# Reading the interface between an antibody Fv and an acyl carrier protein

The target, an acyl carrier protein from Amycolatopsis: MSDDKTEVQGLQGVHVVPTQTEVEDVILELLTQETGSDPETLREELLAEGAEMPYSSLVLVQFVVGLEKRYGVRVPDTMVAARALRSVSTFAELIVSLATGDTTA

The starting antibody Fv: VH: EVQLEESGGGLVTPGGSLRLSCAASGYTSAFAIISWVRQTPEKRLEWVAFINSFEGTISYPDTVKGRFTISRDDAKNTLYLQMSSLQSEDTAMYYCTREDLPYDFYWGRGTTLTVSS VL: QAVVTQESALTTSPGETVTLTCRSSTGLGGLNNIVNWVQEKPDHLFTGLIGATSYRYAGVPVRFSGSLIGGKAALTITGAQTEDEAIYFCALLTEDSLVFGGGTKLTVL

In silico complex, binder last:
């Protein structure tokens, strides 16, 4: 019947742009996997106002690669994007913006 | 596309000094590792200096620390390696490299340094 | 300082799949290690192949892939071609060092 079906039609919401909270959860899940830390502890520490991730640029780059593949986006290599990657909340906001096609950078 | 072109290599006696230059063209990434890497006559690759542009830090291996200094002139888009107290073990082909994490890893064609009496 | 170890030489044939490995005395994997693969062809021509363990750089043929298996980094060439005869280096990038392996000479006969 519908020949261009499914992922275009927003079938179970798989093609719905992720929310900031959903992306934050993915980032925190990846950090939990890599550090072994409790996810709720990481959430409280890393989503606090003004919090920055205490990780090197090398760690952040690896999350960029994972998130790009997951959401089908490309993070620009600008200084604005680099600053956004320093906190979980701004990182997630950047990913959501790229996934919607609404870029501020 | 980034292009890297080294210059300044030559023949130097032990104890001498030399400055290498690397002219860069093309796009610049915020997530860059910019470095000097050498290939010895035994075909081993060794880094001798790098700049982590994201963190703003500079690192050297112990073998050259205190003798080599990496620097850059952003206005000229040029990377430098100042080398002093040169020894025969410093004889190598020297490459300027730029890693735009995680997307690309660029290499120049190299410039030769020979340290010989 | 890390010691990065690779096979010194491997031989394969056109159309075969070959895997080159890379290990580090300080271990691979975890948060702080980026593994790169670089190809050297005659006349000192160096070309980046793979970054961040598995990211294929632009212009690199899809037959090249990278992975982390059992604490080792692996470069796999699926369907090797004669022009793949080269020396392959892995490099371990950390916050303050860039350490290369000794290189693997790949012969394609």
């Amino acid at each position: 019947m519908s020949d261009d079906k499914t992922e275009v039609q927003g079938l179970q919401g798989v093609h719905v742009v992720p929310t900031q909270t959903e992306v934050e959860d993915v980032i925190l899940e990846l950090l939990t996997q890599e550090t072994g830390s409790d996810p709720e502890t990481l959430r409280e520490e890393l989503l606090a106002e003004g919090a920055e991730m205490p990780y090197s640029s090398l760690v952040l780059v690896q999350f960029v690669v994972g998130l790009e593949k997951r959401y089908g986006v490309r993070v620009p290599d600008t200084m604005v994007a680099a600053r956004a990657l320093r906190s979980v909340s701004t990182f997630a906001e950047l990913i959501v913006s790229l996934a919607t096609g609404d870029t501020t950078a | 596309e980034v292009q890297l072109e080294e210059s300044g290599g030559g023949l130097v006696t032990p104890g001498g000094s030399l400055r290498l230059s690397c002219a860069a063209s093309g796009y610049t990434s915020a997530f860059a590792i910019i470095s000097w890497v050498r290939q010895t006559p035994e075909k081993r690759l060794e880094w001798v200096a790098f700049i982590n542009s994201f963190e703003g830090t500079i690192s050297y291996p112990d073998t050259v620390k205190g003798r080599f200094t990496i620097s850059r002139d952003d206005a000229k888009n040029t990377l430098y390696l100042q080398m002093s107290s040169l020894q025969s073990e410093d004889t190598a082909m020297y490459y300027c490299t730029r890693e735009d994490l995680p997307y690309d890893f660029y290499w120049g064609r190299g410039t030769t340094l020979t340290v010989s009496s | 300082q890390a010691v990065v170890t690779q096979e010194s030489a491997l031989t394969t044939s056109p159309g075969e799949t070959v895997t080159l490995t890379c290990r580090s005395s300080t271990g691979l994997g975890g948060l702080n290690n980026i593994v790169n693969w670089v190809q050297e062809k005659p006349d000192h021509l160096f070309t980046g192949l793979i970054g961040a363990t598995s990211y294929r750089y632009a212009g690199v043929p899809v037959r090249f892939s990278g992975s982390l298996i059992g604490g080792k980094a692996a470069l796999t060439i699926t369907g090797a071609q004669t022009e793949d005869e080269a020396i392959y280096f892995c490099a371990l990038l950390t916050e303050d060092s860039l350490v290369f392996g000794g290189g693997t000479k790949l012969t394609v006969l």

Binder residues carry HC for heavy chain or LC for light chain, and residues without a prefix belong to the target. Numbering runs sequentially along each chain. All structures and outcomes are computed rather than measured, with each swap's effect inferred from a predicted complex.

The site is largely helical, with a hydrophobic stretch that includes Leu58, Val59, Val61 and Val65. Around it lie Glu34, Ser57, Glu68 and a loop bearing Arg74 and Asp77.

## HC loops at Asp77 and Ser57

With HC p.Ala30Leu introduced, predicted affinity holds about steady. In CDR-H1, the alanine makes a backbone hydrogen bond to Asp77 and rests against Met79. Leucine keeps a backbone bond to Asp77 and touches Ala82 instead, apparently an even trade. The starting design remains the running best.

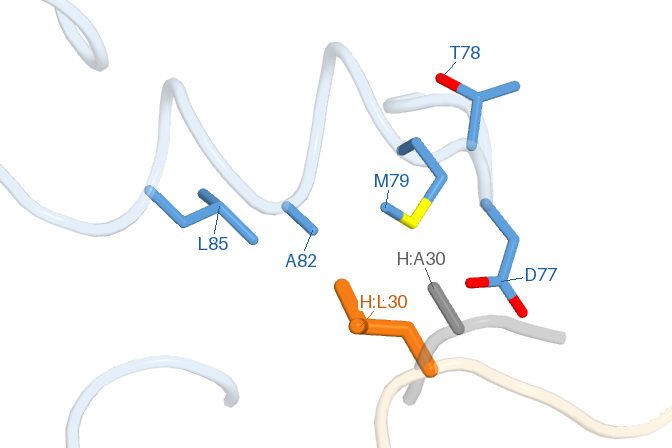
HC p.Ala30Leu near Asp77, Met79 and Ala82, with the old side chain gray, the new one orange and target residues blue. Throughout, dashed lines are the polar contacts of just the one model drawn; the text counts only contacts that most of the models share.

In the HC p.Glu55Asp candidate, modelled binding is stronger than in the running best. The CDR-H2 glutamate touches Ser57 and hydrogen-bonds to its backbone, whereas the shorter aspartate has no lasting contact. The contacts do not explain the gain. This swap is carried forward.

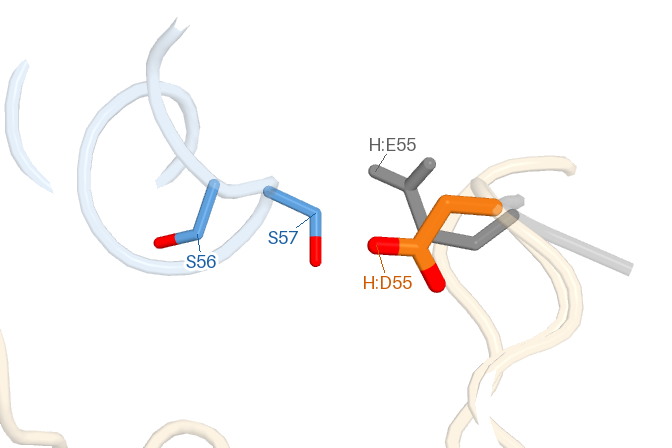
HC p.Glu55Asp beside Ser56 and Ser57.

## LC loops around Glu34 and Leu58

With LC p.Leu31Asn, the binder is predicted to grip the target worse. In the running best, this CDR-L1 leucine lies against Glu34, Val59, Gln62 and Phe63. Asparagine gains a hydrogen bond to Glu34 but leaves Val59 and Phe63, suggesting that hydrophobic packing is worth more here.

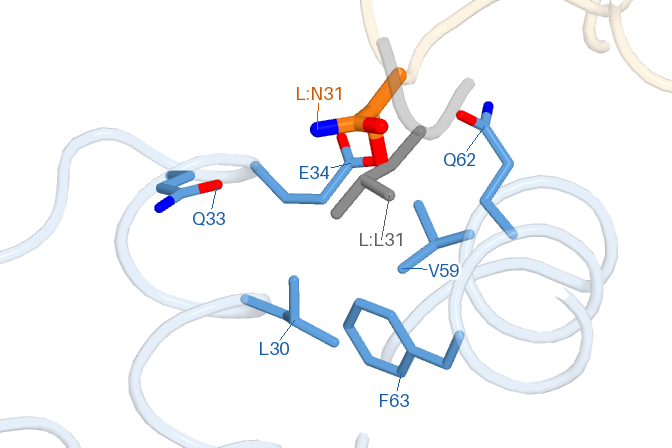
LC p.Leu31Asn among Glu34, Val59, Gln62 and Phe63.

Should LC p.Ser54Thr and LC p.Leu93Met be adopted together, the target is expected to be held far more weakly. The CDR-L2 serine hydrogen-bonds to Lys69, and the CDR-L3 leucine meets Leu58. After both swaps the complex cannot be modelled reliably, and neither can be blamed alone.

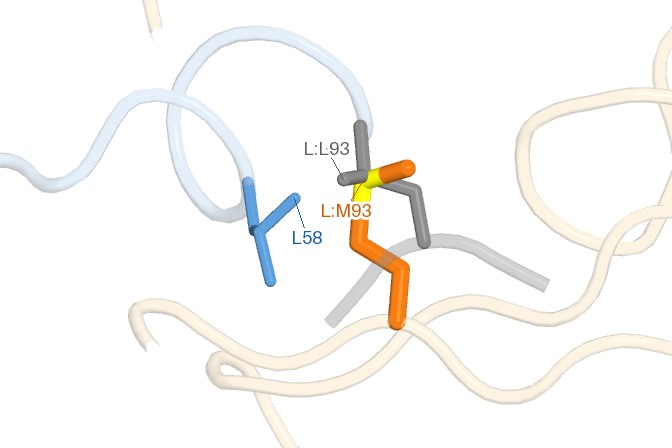
LC p.Leu93Met beside Leu58.

Should the binder carry LC p.Leu31Asp, its computed affinity falls. Aspartate gives up the leucine's contacts with Val59, Gln62 and Phe63 and brings a negative charge close to Glu34. Repulsion may contribute, but neutral asparagine also loses, so missing hydrophobic contact is the likelier common cause.

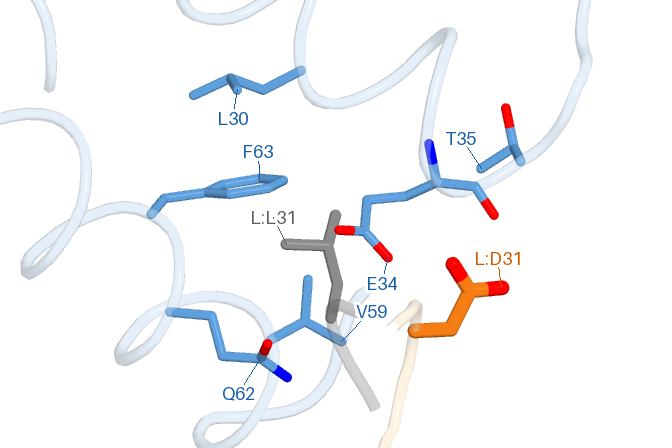
LC p.Leu31Asp with Glu34, Val59 and Phe63.

## HC side chains over Val61 and Ser57

With HC p.Phe31Gly introduced, predicted affinity drops. The CDR-H1 ring spans Ser57, Val61, Ala82 and Leu85. Glycine keeps no stable contact, and the binder shifts on the target, so the ring probably helps seat the Fv as well as burying nonpolar surface.

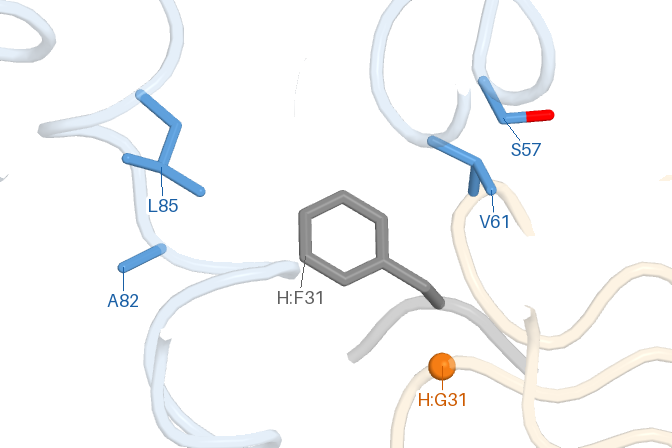
HC p.Phe31Gly amid Ser57, Val61, Ala82 and Leu85.

In the HC p.Leu101Trp candidate, modelled binding is far weaker than in the running best. This CDR-H3 leucine sits on Val61, while the tryptophan version has no dependable placement on the target. Both side chains are hydrophobic, so the indole may simply be too large.

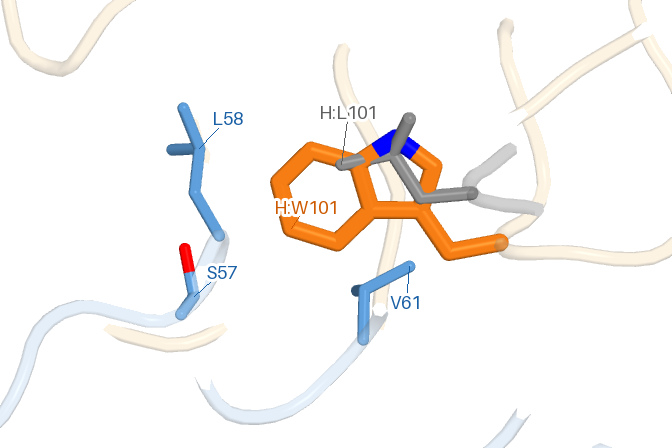
HC p.Leu101Trp near Ser57, Leu58 and Val61.

With HC p.Asn52Asp, the predicted grip loosens. Either residue hydrogen-bonds from CDR-H2 to Ser57, so the local contact offers no explanation. Elsewhere, HC Ser29 leaves Asp77 and LC Ile34 trades Val61 for Gln62. One possibility is that a charge is costly to shield from water here.

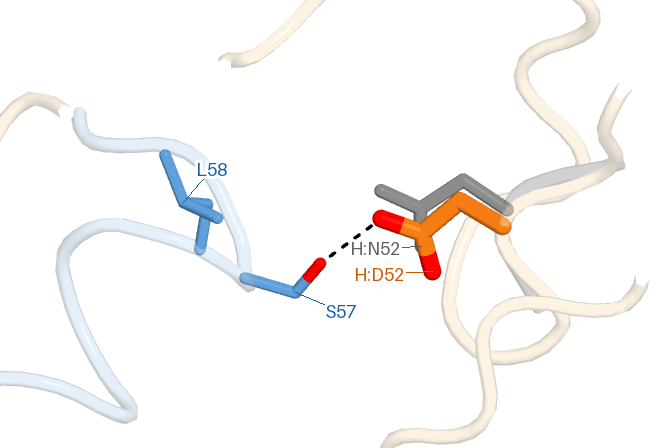
HC p.Asn52Asp next to Ser57 and Leu58.

## From Glu68 across to Ser56

Should HC p.Tyr103Val and LC p.Glu95Leu be adopted, the expected hold is much weaker. The CDR-H3 tyrosine hydrogen-bonds to Glu68 and the Val75 backbone, and the CDR-L3 glutamate to Ser56. Neither new side chain can make such bonds, a plausible cause, but the resulting structure is too uncertain to read and the two effects cannot be separated.

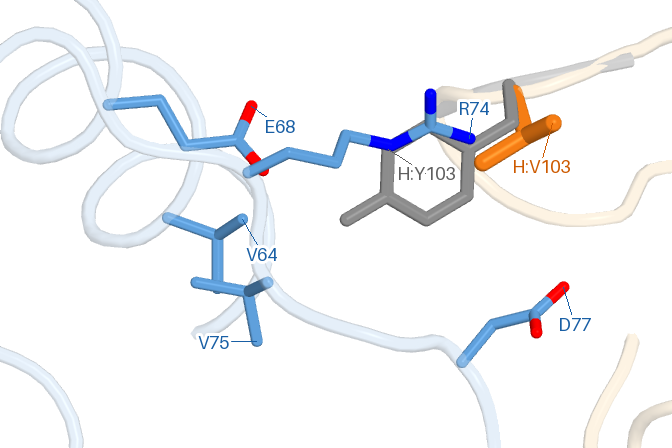
HC p.Tyr103Val laid onto the earlier design's pose, near Glu68, Arg74, Val75 and Asp77.

Should the binder carry HC p.Tyr103Arg, its predicted affinity rises. Arginine keeps the bond to the Val75 backbone and forms a salt bridge with Glu68. That pairing presumably outweighs both the nearby positive charge of Arg74 and the loss of the tyrosine's contact with Asp77. The swap joins HC Asp55 in the running best.

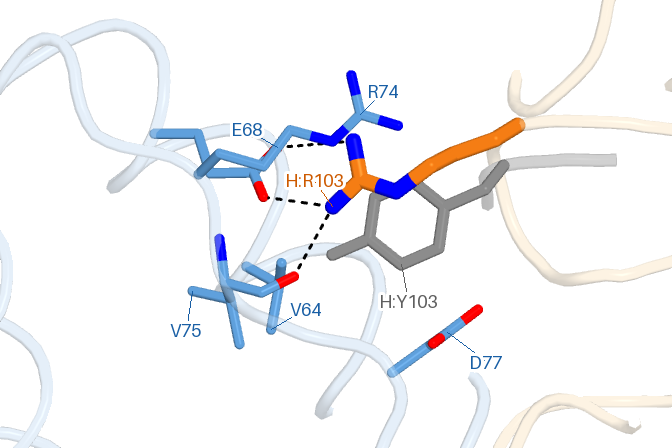
HC p.Tyr103Arg with Glu68, Arg74 and Val75.

With HC p.Asp55Arg and LC p.Glu95Thr introduced, computed affinity falls sharply. Beforehand, the aspartate has no persistent contact and the glutamate touches Ser56. Afterwards, no trustworthy arrangement emerges. The pair removes two negative charges and adds a positive one, but which change matters is unresolved.

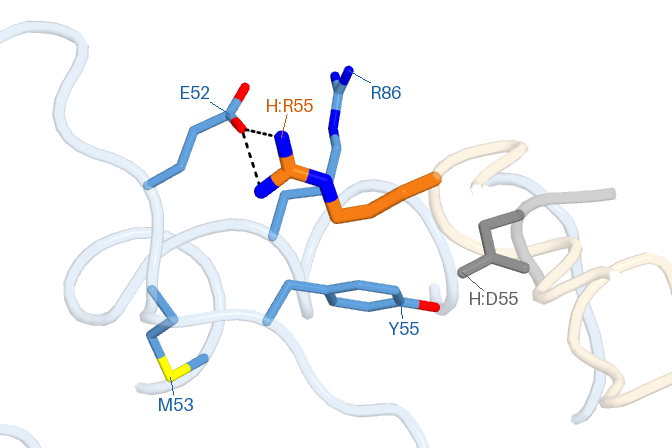
HC p.Asp55Arg with the target's Glu52, Met53, Tyr55 and Arg86.

In the LC p.Thr94Val candidate, predicted binding is far weaker than in the running best. The CDR-L3 threonine only grazes Leu58, and the valine version cannot be placed with confidence. Contacts do not account for so large a loss. Since the two residues are similar in shape, the hydroxyl may support the loop itself.

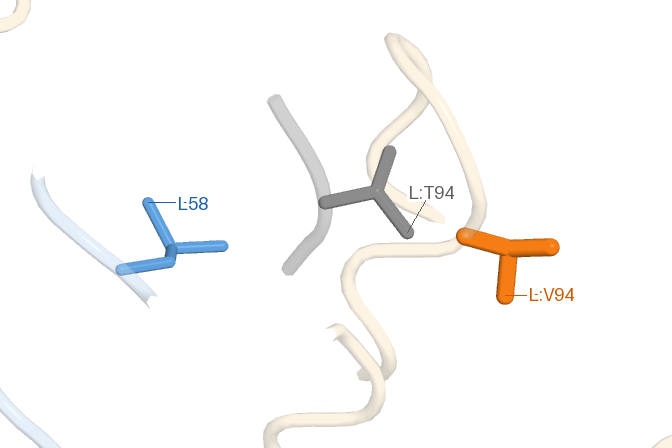
LC p.Thr94Val laid onto the earlier design's pose, beside Leu58.

## The helix face at Gln62 and Leu58

With LC p.Asn32Gly and LC p.Asn33His, the binder is predicted to grip better. LC Asn32 only brushes Leu58 and Val59, whereas the glycine makes a backbone hydrogen bond to Gln62. The histidine preserves its position's backbone bond to Gln62, and LC Ile34 replaces LC Leu31 in packing against that residue. Glycine's flexibility may let CDR-L1 settle, but the credit belongs to the pair, and both are kept.

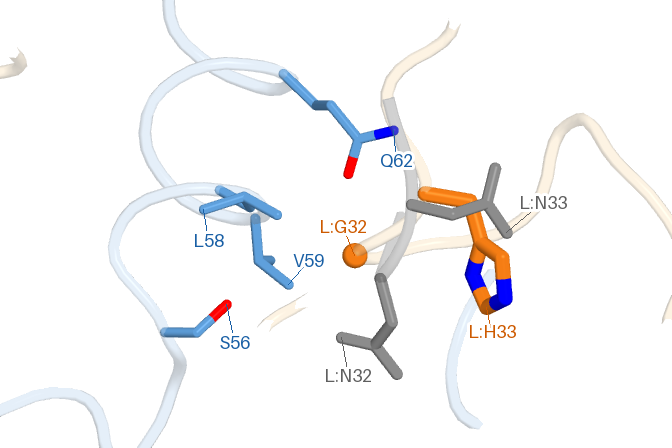
LC p.Asn32Gly and LC p.Asn33His near Leu58, Val59 and Gln62.

Should HC p.Ile33Phe be adopted, the target is expected to be held more weakly. The ring turns a glancing contact with Leu58 into real packing, yet HC Tyr27 loses Asp77 and HC Phe54 loses Leu60. Extra bulk in CDR-H1 may disturb the surrounding fit.

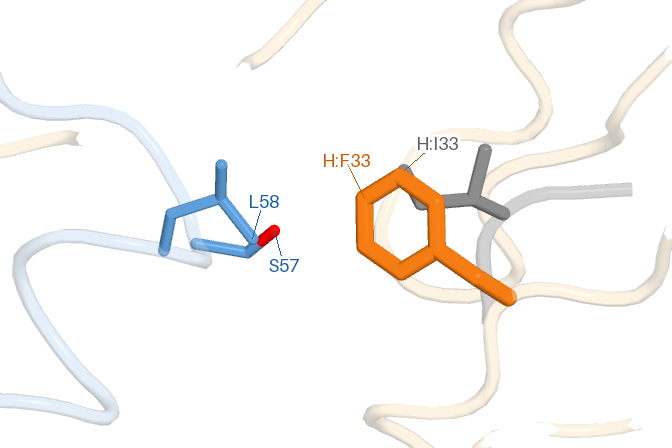
HC p.Ile33Phe beside Ser57 and Leu58.

## CDR-H1 and the flank of CDR-H3

Should the binder carry HC p.Ala30His, its predicted affinity falls steeply. Histidine touches Thr78 but loses the alanine's backbone bond to Asp77 and its contact with Met79. HC Tyr27, HC Ser29 and HC Phe31 also lose interactions with Asp77. Leucine keeps a backbone bond and is tolerated in the starting design, so disruption around Asp77 seems a better explanation than size alone.

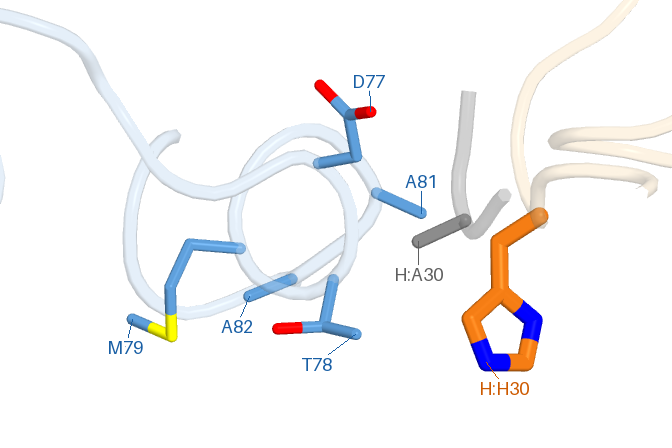
HC p.Ala30His near Asp77, Thr78 and Met79.

With HC p.Phe105Tyr introduced, modelled affinity is about unchanged, and the running best stands. Neither ring makes lasting contact from this CDR-H3 position. HC Tyr27 lets go of Asp77 here too, which suggests that this loss alone need not be costly.

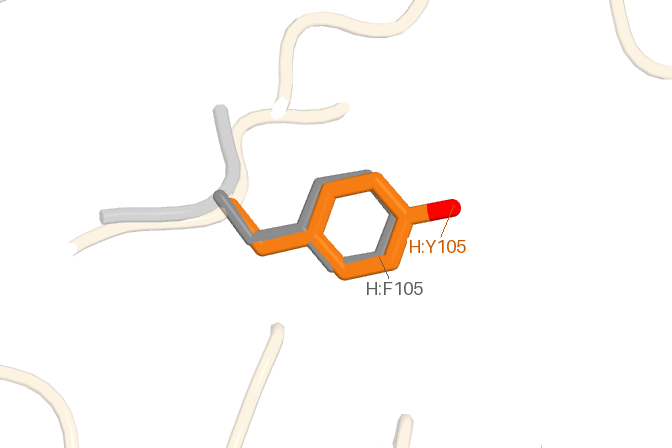
HC p.Phe105Tyr, with no target residue close enough to draw.

## The interface as a whole

The best design combines HC p.Glu55Asp, HC p.Tyr103Arg, LC p.Asn32Gly and LC p.Asn33His. Its predicted binding is far better than that of the start, with moderate confidence in the modelled interface.

Its sequence: VH: EVQLEESGGGLVTPGGSLRLSCAASGYTSAFAIISWVRQTPEKRLEWVAFINSFDGTISYPDTVKGRFTISRDDAKNTLYLQMSSLQSEDTAMYYCTREDLPRDFYWGRGTTLTVSS VL: QAVVTQESALTTSPGETVTLTCRSSTGLGGLGHIVNWVQEKPDHLFTGLIGATSYRYAGVPVRFSGSLIGGKAALTITGAQTEDEAIYFCALLTEDSLVFGGGTKLTVL

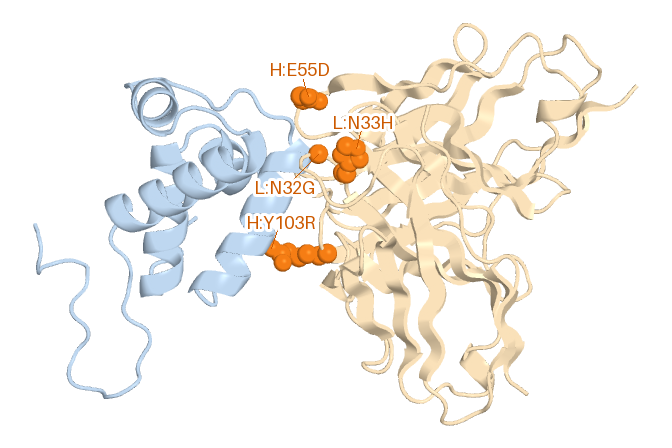
The whole final complex, with the target pale blue, the binder pale orange and side chains that differ from the start as orange spheres.

The predictions favor well-fitted hydrophobic side chains over the target's helices: HC Phe31 against Val61, Ala82 and Leu85, HC Leu101 on Leu58 and Val61, and LC Leu31 on Val59 and Phe63. Around them, they favor arginine at HC 103 to pair with Glu68, neutral asparagine at HC 52 facing Ser57, and aspartate over glutamate at HC 55. Backbone hydrogen bonds appear to matter too, from HC Ala30 to Asp77 and from LC Gly32 and LC His33 to Gln62.

They disfavor small polar residues at LC 31, removing the ring at HC 31, large aromatics at HC 33 or HC 101, histidine at HC 30 and valine at LC 94. LC Ser54, LC Leu93 and LC Glu95 are safest left alone, though the evidence there comes only from paired swaps.